The target is a bacterial VOC domain-containing protein: MKLHHAAIWVTDLEKEKDYYVKHFGAQANQLYENKTTGFRSYFLSFESGGQLEIMHRTDIPDNANDVVGTQHKGLIHLAFVVDSIEEVDKKAEELKNAGYQILRGPRQTGDGYYEFETLDPEGNRLEVMF

The starting antibody Fv, with its heavy chain (HC) and light chain (LC) each numbered sequentially: VH: QVQLQESGPGLVKPSETLSLTCTVSGFSLDTDDDHWVRQAPGKGLEWLGVIEDDGSTHYNTPFTSRLTISVDTSKNQFSLKLSSVTAADTAVYYCARETFLYNLHWGQGTLVTVSS VL: EIVLTQSPDFQSVTPKEKVTITCRASQSVRLFLHWYQQKPDQSPKLLIKHTSTLESGIPSRFSGSGSGTDFTLTINSLEAEDAATYYCQQAVSNVRTFGQGTKLEIK

Folding the sequences together gives this model.
């Protein structure tokens, strides 16, 4: 059994796609659109073969987990692995210089990783770890 | 540039509380962790503790009952209190600030002597 | 508590020689080991972070290596200004510790 993908609803589909392509090396497939329902999506592929589906439709309500410092039960974050301490540090600096907030780190964690935390453009929590 | 300066009494009587303040000048937009380190005359460096940006504190094991580190963000200061001092607490005390990507800034150090 | 033991405690050195200082940890610190230089009556100065990353402004004659429990600071061509006491520090845990120090003096 293999995990194929996770999916998220987003407000700005193109901005979310461009973020992962630019900063996380994602490859986007062709846009899917169901013109009857207004549903649109991309599948974002990563080096390891896992995928993130990003989805948009105008009638989807906001998630209570969209605020910094407040969390609710459910899927909380995505974690991305890089090859070294230096790559964690470079990514943290890259995102900070691009104007994204670094919530915490880079630092050693109690579960044995070296990581930092950030938010994607939709406010989803991300970890980048070694 | 971030600059740190320790201040406080240079002489403390045994059994009293040693109290020091580190004043930080220069701004950082990063999350910061604030450390205290000491060095007894002719001895090596001894890490005392840290207060992290979220207010969490961690103290070196021998000091857990005597040490308090606190921060006053309105004055850009952090402080050390070490209770029940003895002559063994005579040392140069350094403050240090750890900023983004482990950039470390040290104060100049201040000698505190514990004597009657 | 993670104990760091440096070797040697003291070394008298000649300019232009290669100098090697070791730091051994009582348990694995992975790569979270730093090296500091301290000259008399001065604050400590960070040389190397995370085992091998040279701090900005530190001369390239300094290098660090190791992992787990065994670490080395190397000065490839000693200069007179490198006479100082050197400390390793682990940062794998929330409670940091320093090695006892290695003093280098010029012959």
């Amino acid at each position: 059994m293999k995990l194929h993908h996770a999916a998220i609803w987003v407000t700005d589909l193109e901005k979310e796609k461009d973020y992962y392509v630019k900063h996380f090396g994602a490859q986007a497939n062709q846009l899917y659109e169901n013109k009857t329902t207004g549903f649109r999506s991309y599948f974002l592929s990563f080096e390891s073969g896992g995928q993130l589906e990003i989805m948009h439709r105008t009638d989807i309500p906001d998630n209570a987990n969209d605020v910094v410092g407040t969390q609710h039960k459910g899927l909380i974050h995505l974690a991305f692995v890089v090859d070294s301490i230096e790559e964690v540090d470079k990514k943290a600096e890259e995102l900070k210089n691009a104007g994204y907030q670094i919530l915490r780190g880079p630092r050693q964690t109690g579960d044995g990783y070296y990581e930092f935390e950030t938010l994607d453009p939709e406010g989803n929590r991300l970890e980048v770890m070694f | 540039q971030v600059q740190l300066q320790e201040s406080g009494p240079g002489l403390v009587k045994p059994s009293e509380t040693l109290s020091l303040t580190c004043t930080v000048s220069g701004f950082s937009l990063d999350t910061d962790d604030d450390h205290w380190v000491r060095q007894a005359p002719g001895k090596g460096l001894e890490w005392l503790g840290v207060i992290e940006d979220d207010g969490s504190t961690h103290y070196n094991t021998p000091f857990t009952s005597r040490l308090t580190i606190s921060v006053d963000t309105s004055k850009n200061q952090f402080s050390l209190k070490l209770s029940s001092v003895t002559a063994a607490d005579t040392a140069v005390y350094y403050c240090a600030r750890e900023t983004f990507l482990y950039n470390l800034h040290w104060g100049q150090g201040t000698l505190v002597t514990v004597s009657s | 508590e993670i104990v760091l033991t440096q070797s040697p405690d003291f070394q008298s050195v000649t300019p232009k020689e290669k100098v090697t200082i070791t730091c051994r940890a009582s348990q694995s610190v992975r790569l979270f080991l730093h090296w500091y230089q301290q000259k008399p009556d001065q604050s400590p100065k960070l040389l190397i972070k995370h085992t091998s990353t040279l701090e900005s402004g530190i001369p390239s004659r300094f290098s660090g290596s190791g992992s787990g429990t065994d670490f080395t600071l190397t000065i490839n061509s000693l200069e007179a200004e490198d006479a100082a006491t050197y400390y390793c520090q682990q940062a794998v845990s929330n409670v940091r510790t320093f090695g006892q120090g290695t003093k280098l003096e010029i012959k």

All structures and binding effects described here, however plausible, are computed predictions rather than measurements.

The first step is HC D30R + F100L, and predicted affinity decreases sharply. In the starting design, HC D30 forms a salt bridge with target K96, and HC F100 lies against target A92, E93, K96, I102 and P106. The variant cannot be placed reliably. Arginine may repel the lysine and leucine may cover less of the patch, but the two effects cannot be separated.

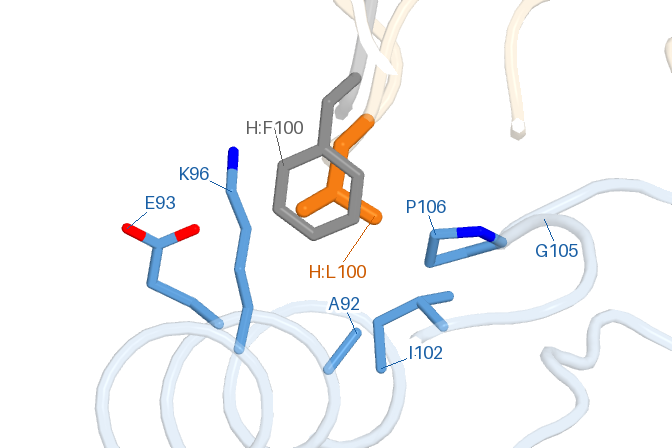
HC F100L, with the old side chain gray, the new one orange, and target residues including E93, K96 and P106 blue. Throughout, dashed lines are the polar contacts of just the one model drawn; the discussion ignores those that don't recur across predictions.

With HC Y102D alone, the modelled interaction gets much weaker. The tyrosine has no persistent contact with the target and the variant has no trustworthy pose, so contacts do not explain the loss.

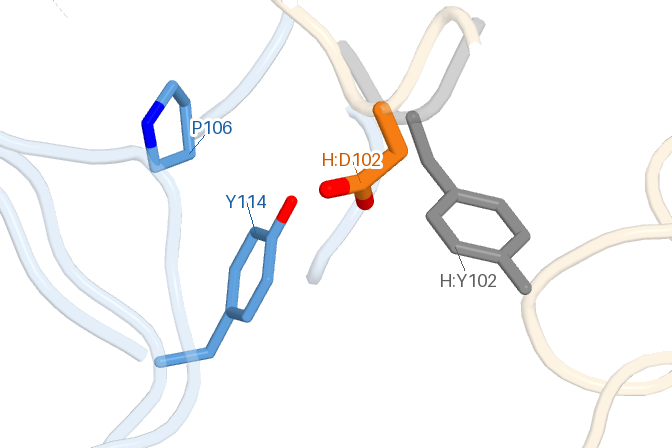
HC Y102D with target P106 and Y114.

HC L29M + LC A91P leaves predicted affinity about the same. HC L29 only grazes target K96, and methionine finds no steady partner, while proline brushes target Q108 as alanine does. The starting design remains the parent.

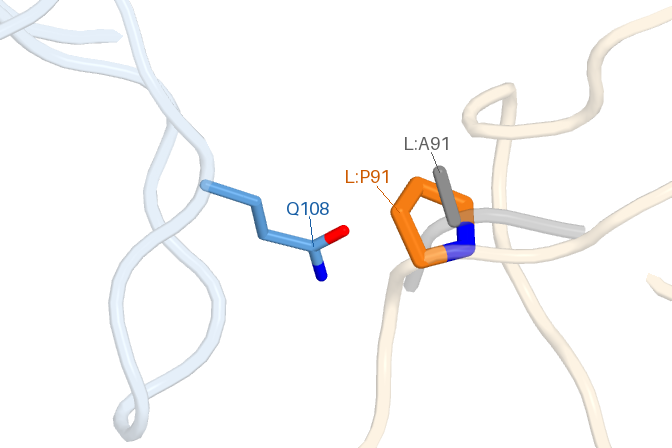
LC A91P beside target Q108.

Next comes HC L29D + T31N + T99S + LC V92F, and the modelled interface improves. Glancing contacts become polar ones: HC D29 makes a salt bridge with target K96, HC N31 hydrogen-bonds to the backbone of target I102, and the backbone of LC F92 bonds to target Q108. HC 99 has no steady contact either way, while HC D54 now also rests against target R104. The new bonds probably help, though no change is isolated. This becomes the parent.

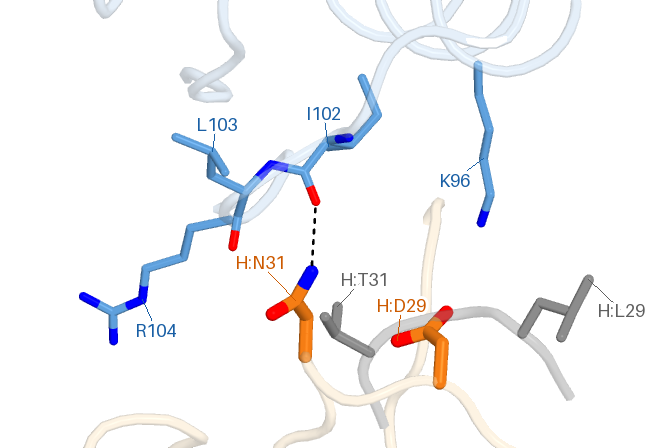
HC T31N + L29D with target K96, I102, L103 and R104.

HC D53E + D54S + LC L31I + H50F is a far poorer predicted binder. In the parent, both aspartates pair with target R104, and HC D53 also with R107. LC L31 and H50 sit against target I85, the histidine also against Y114. No dependable pose emerges, so lost charge and altered packing are both only suspects.

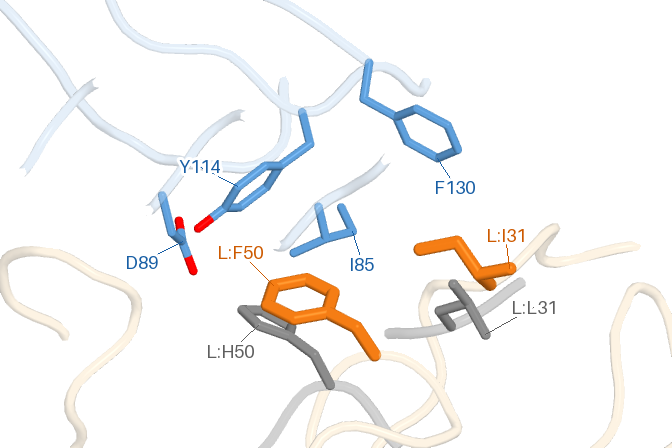
LC H50F + L31I with target I85, D89, Y114 and F130.

With HC D29Y + E52Q + LC F32W + A91H, the modelled interface deteriorates badly. The HC changes remove acids that pair with target K96 and R104. The LC changes add bulk around target Q108, where LC F32 already fits against it, I85 and Y114. Lost charge or crowding could be responsible, but the variant's placement is too uncertain to tell.

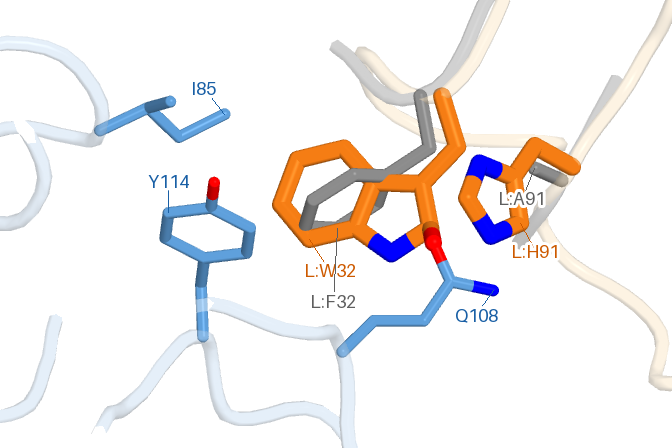
LC F32W + A91H with target I85, Q108 and Y114.

HC Y102D + LC E55M brings a large decrease in predicted affinity. Neither original residue steadily touches the target, and the variant has no reliable pose. Aspartate at HC 102 is the natural suspect, given its earlier result.

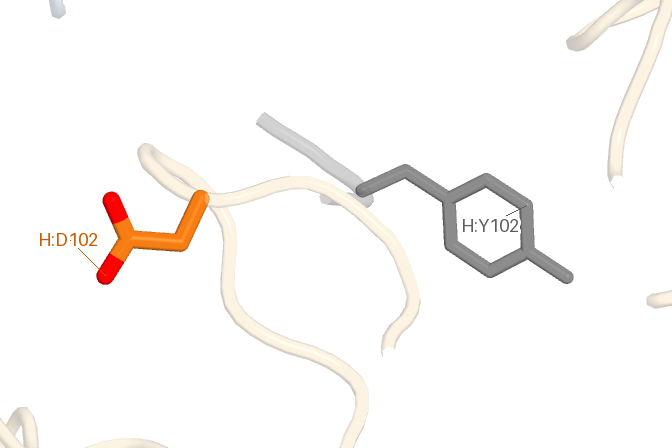
HC Y102D laid onto the parent's pose, with no target residue close enough to draw.

For HC L101M + LC F32Y, the modelled interaction gets far weaker. In the parent, HC L101 nestles against target D89, E93 and P106, and LC F32 against target I85, Q108 and Y114. Both changes look conservative, yet the variant cannot be positioned with confidence. One or both sites may be sensitive to shape, with little room for a longer chain or an added hydroxyl.

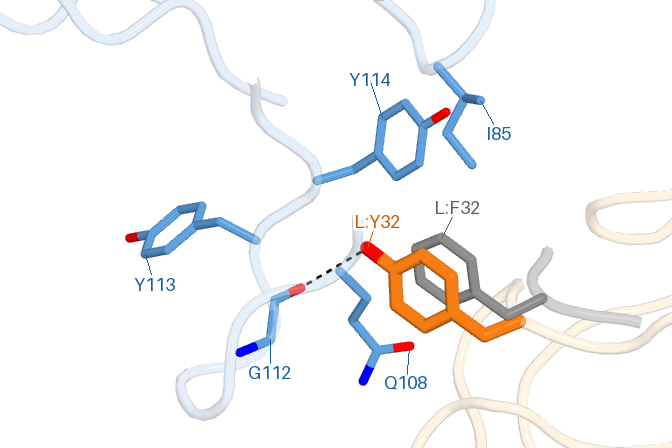
LC F32Y with target I85, Q108 and Y114.

The next step, HC E98Q + LC E55M, makes the modelled interaction stronger. Neither position steadily contacts the target before or after, but the framework residue LC K49 gains a salt bridge with target D89. Removing negative charge may free that lysine, or ease the approach to the target's acidic helix. Both changes are carried forward.

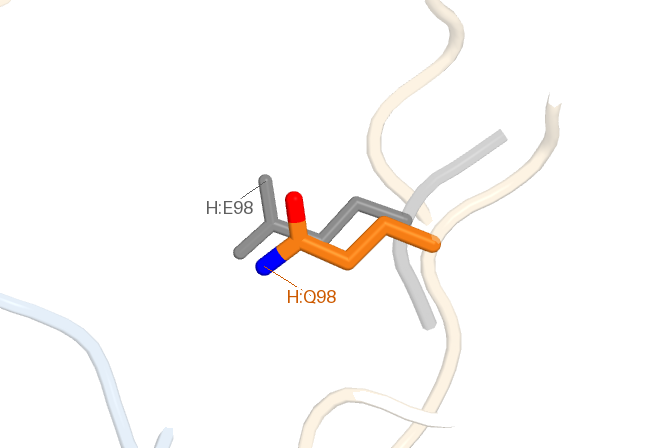
HC E98Q, with no target residue close enough to draw.

HC Y102D + LC R96Q makes little difference to predicted affinity. LC 96 has no lasting target contact as either residue. HC 102, which has none as tyrosine, now puts an acid near target D89, a pairing that would ordinarily repel. The parent is kept.

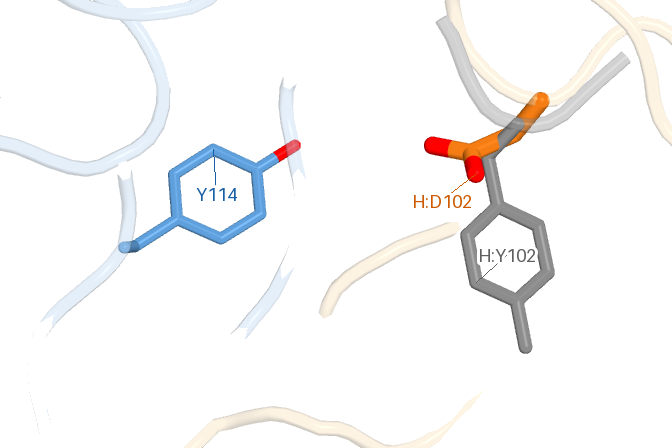
HC Y102D with target Y114.

With HC D53N + L101I, predicted affinity decreases. Asparagine still hydrogen-bonds to target R104 and R107 but gives up the aspartate's salt bridges. Isoleucine keeps the contact with target D89 and loses those with E93 and P106. Nearby, HC N31 trades its bonds to the backbone of target I102 and L103 for one to G105. Weaker charge pairing and reduced packing could each contribute.

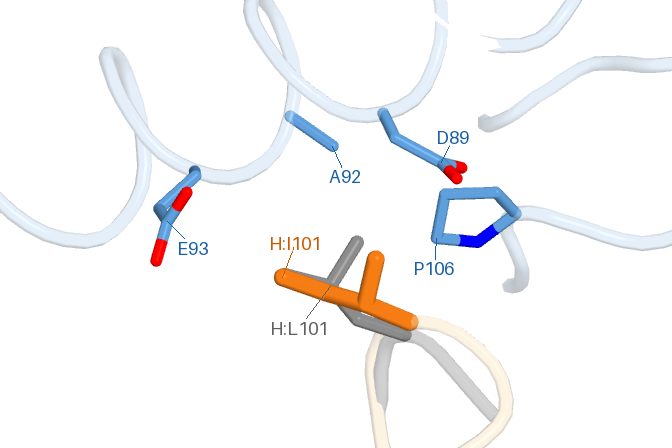
HC L101I with target D89, A92, E93 and P106.

HC Y102D alone, on the present parent, gives a better predicted binder and is carried forward. Where tyrosine has no steady partner, aspartate again sits near the like-charged target D89, so contacts do not explain the gain. The background is informative, though: this design differs from the much poorer HC Y102D + LC E55M variant only by HC E98Q. Perhaps the loop accommodates an acid at 102 only once the one at 98 is gone. The comparison with HC Y102D + LC R96Q also suggests that losing LC R96 cancels the benefit.

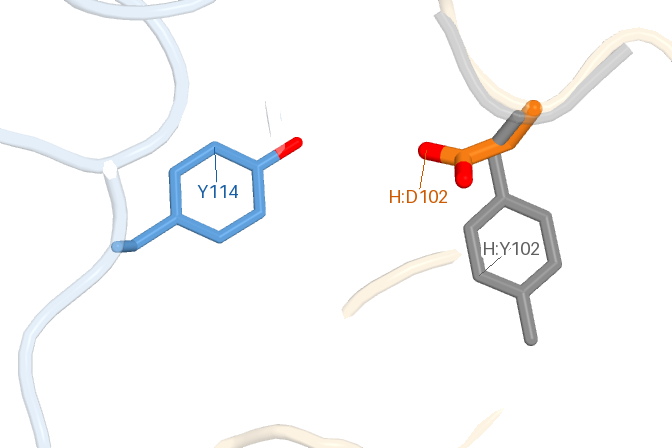
HC Y102D shown with target Y114.

The modelled interface deteriorates with HC D54T + LC F32L. Threonine merely skims target R104, where aspartate both packs and forms a salt bridge. Leucine still reaches target I85, Q108 and Y114, but the parent's hydrogen bond from the LC A91 backbone to target Q108 disappears. The missing charge is a plausible cause, although the smaller LC side chain may share the blame.

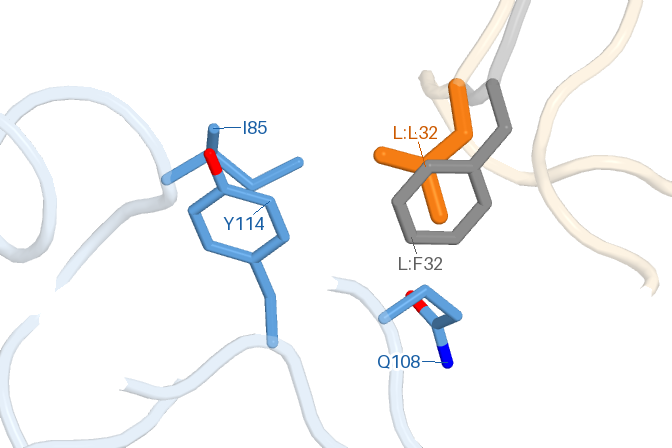
LC F32L with target I85, Q108 and Y114.

LC F32D + K49R makes the modelled interaction much weaker. Arginine keeps the salt bridge with target D89 and adds a hydrogen bond to target Y114, but aspartate at LC 32 touches only target Q108, giving up I85 and Y114. Further away, HC D33 loses its salt bridge with target R107. The likeliest reading is that a small charged group cannot replace a ring on this hydrophobic patch, though neither change is tested alone.

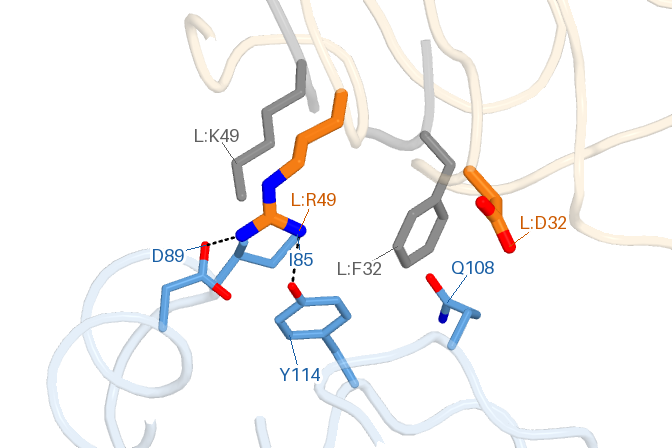
LC F32D + K49R with target I85, D89, Q108 and Y114.

After HC E52W + F100Y, predicted affinity decreases steeply. Tryptophan leans on target R107 in place of the glutamate's salt bridge with R104. Tyrosine hydrogen-bonds to target E93 and still touches it and P106, but leaves A92, K96 and I102. The HC D29 bridge to target K96 also goes. New contacts form around target P106 and R107, which suggests that the loops shift without recovering what they lose.

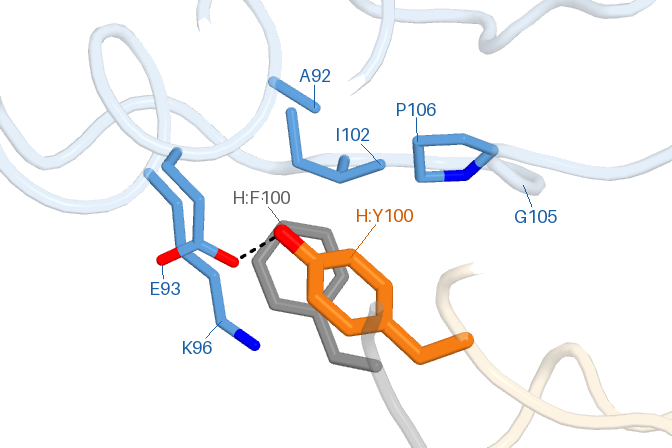
HC F100Y with target A92, E93, K96, I102 and P106.

With LC A91V, the modelled interaction is essentially unchanged, and the parent stays. Both residues hydrogen-bond to target Q108 through their backbone, which may be why a modest difference in side chain matters so little.

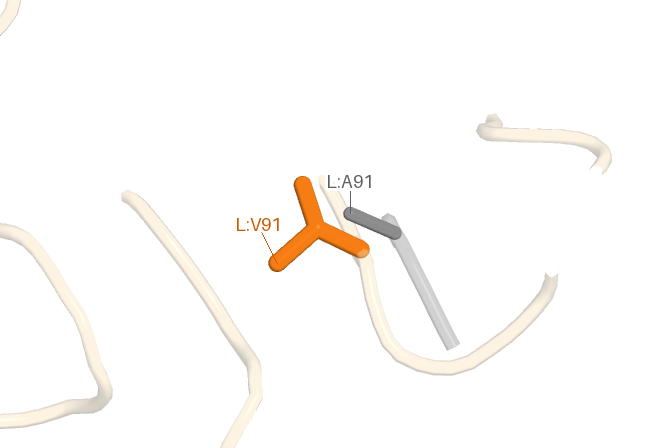
LC A91V, with no target residue close enough to draw.

HC D32N + L104M increases predicted affinity, and both changes are kept. Neither position has a persistent target contact before or after, so the contacts offer no explanation. An indirect effect on loop shape or overall charge is possible, and the credit cannot be divided.

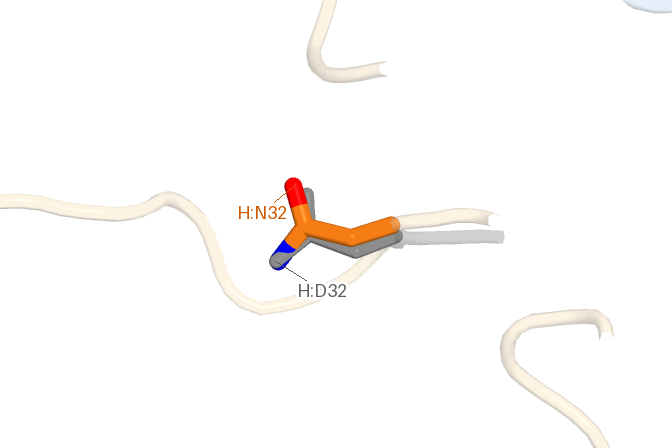
HC D32N, with no target residue close enough to draw.

The best design therefore carries HC L29D + T31N + D32N + E98Q + T99S + Y102D + L104M and LC E55M + V92F. It is a far better predicted binder than the start, with an interface modelled at moderate confidence.

Its sequence is: VH: QVQLQESGPGLVKPSETLSLTCTVSGFSDDNNDDHWVRQAPGKGLEWLGVIEDDGSTHYNTPFTSRLTISVDTSKNQFSLKLSSVTAADTAVYYCARQSFLDNMHWGQGTLVTVSS VL: EIVLTQSPDFQSVTPKEKVTITCRASQSVRLFLHWYQQKPDQSPKLLIKHTSTLMSGIPSRFSGSGSGTDFTLTINSLEAEDAATYYCQQAFSNVRTFGQGTKLEIK

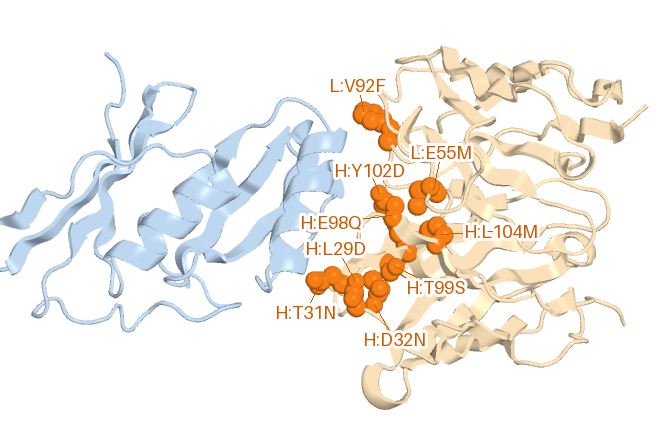
The whole final complex, with the target pale blue, the binder pale orange, and side chains that differ from the start as orange spheres.

The predictions favor a binder that meets the target's basic residues with acids: HC D29 for target K96, HC E52, D53 and D54 for target R104, and HC D33 and D53 for target R107. HC N31 adds hydrogen bonds to the backbone of target I102 and L103. On the target's acidic helix, D89 takes a positive partner in LC K49, and E86 a hydrogen bond from LC T53.

For packing, the predictions favor keeping phenylalanine and leucine at HC 100 and 101, against that helix and target P106, along with LC L31, F32 and H50 over the patch formed by target I85 and Y114. Every step that alters one of these residues, or removes an acid facing target R104, lowers predicted affinity, although each involves more than one change. Even conservative swaps there are best approached with caution. The predicted gains come instead from turning glancing contacts into polar bonds and from changes just outside the contact surface, where charges need to be judged together: aspartate at HC 102 is favored with glutamine at HC 98, and is best avoided with glutamate there.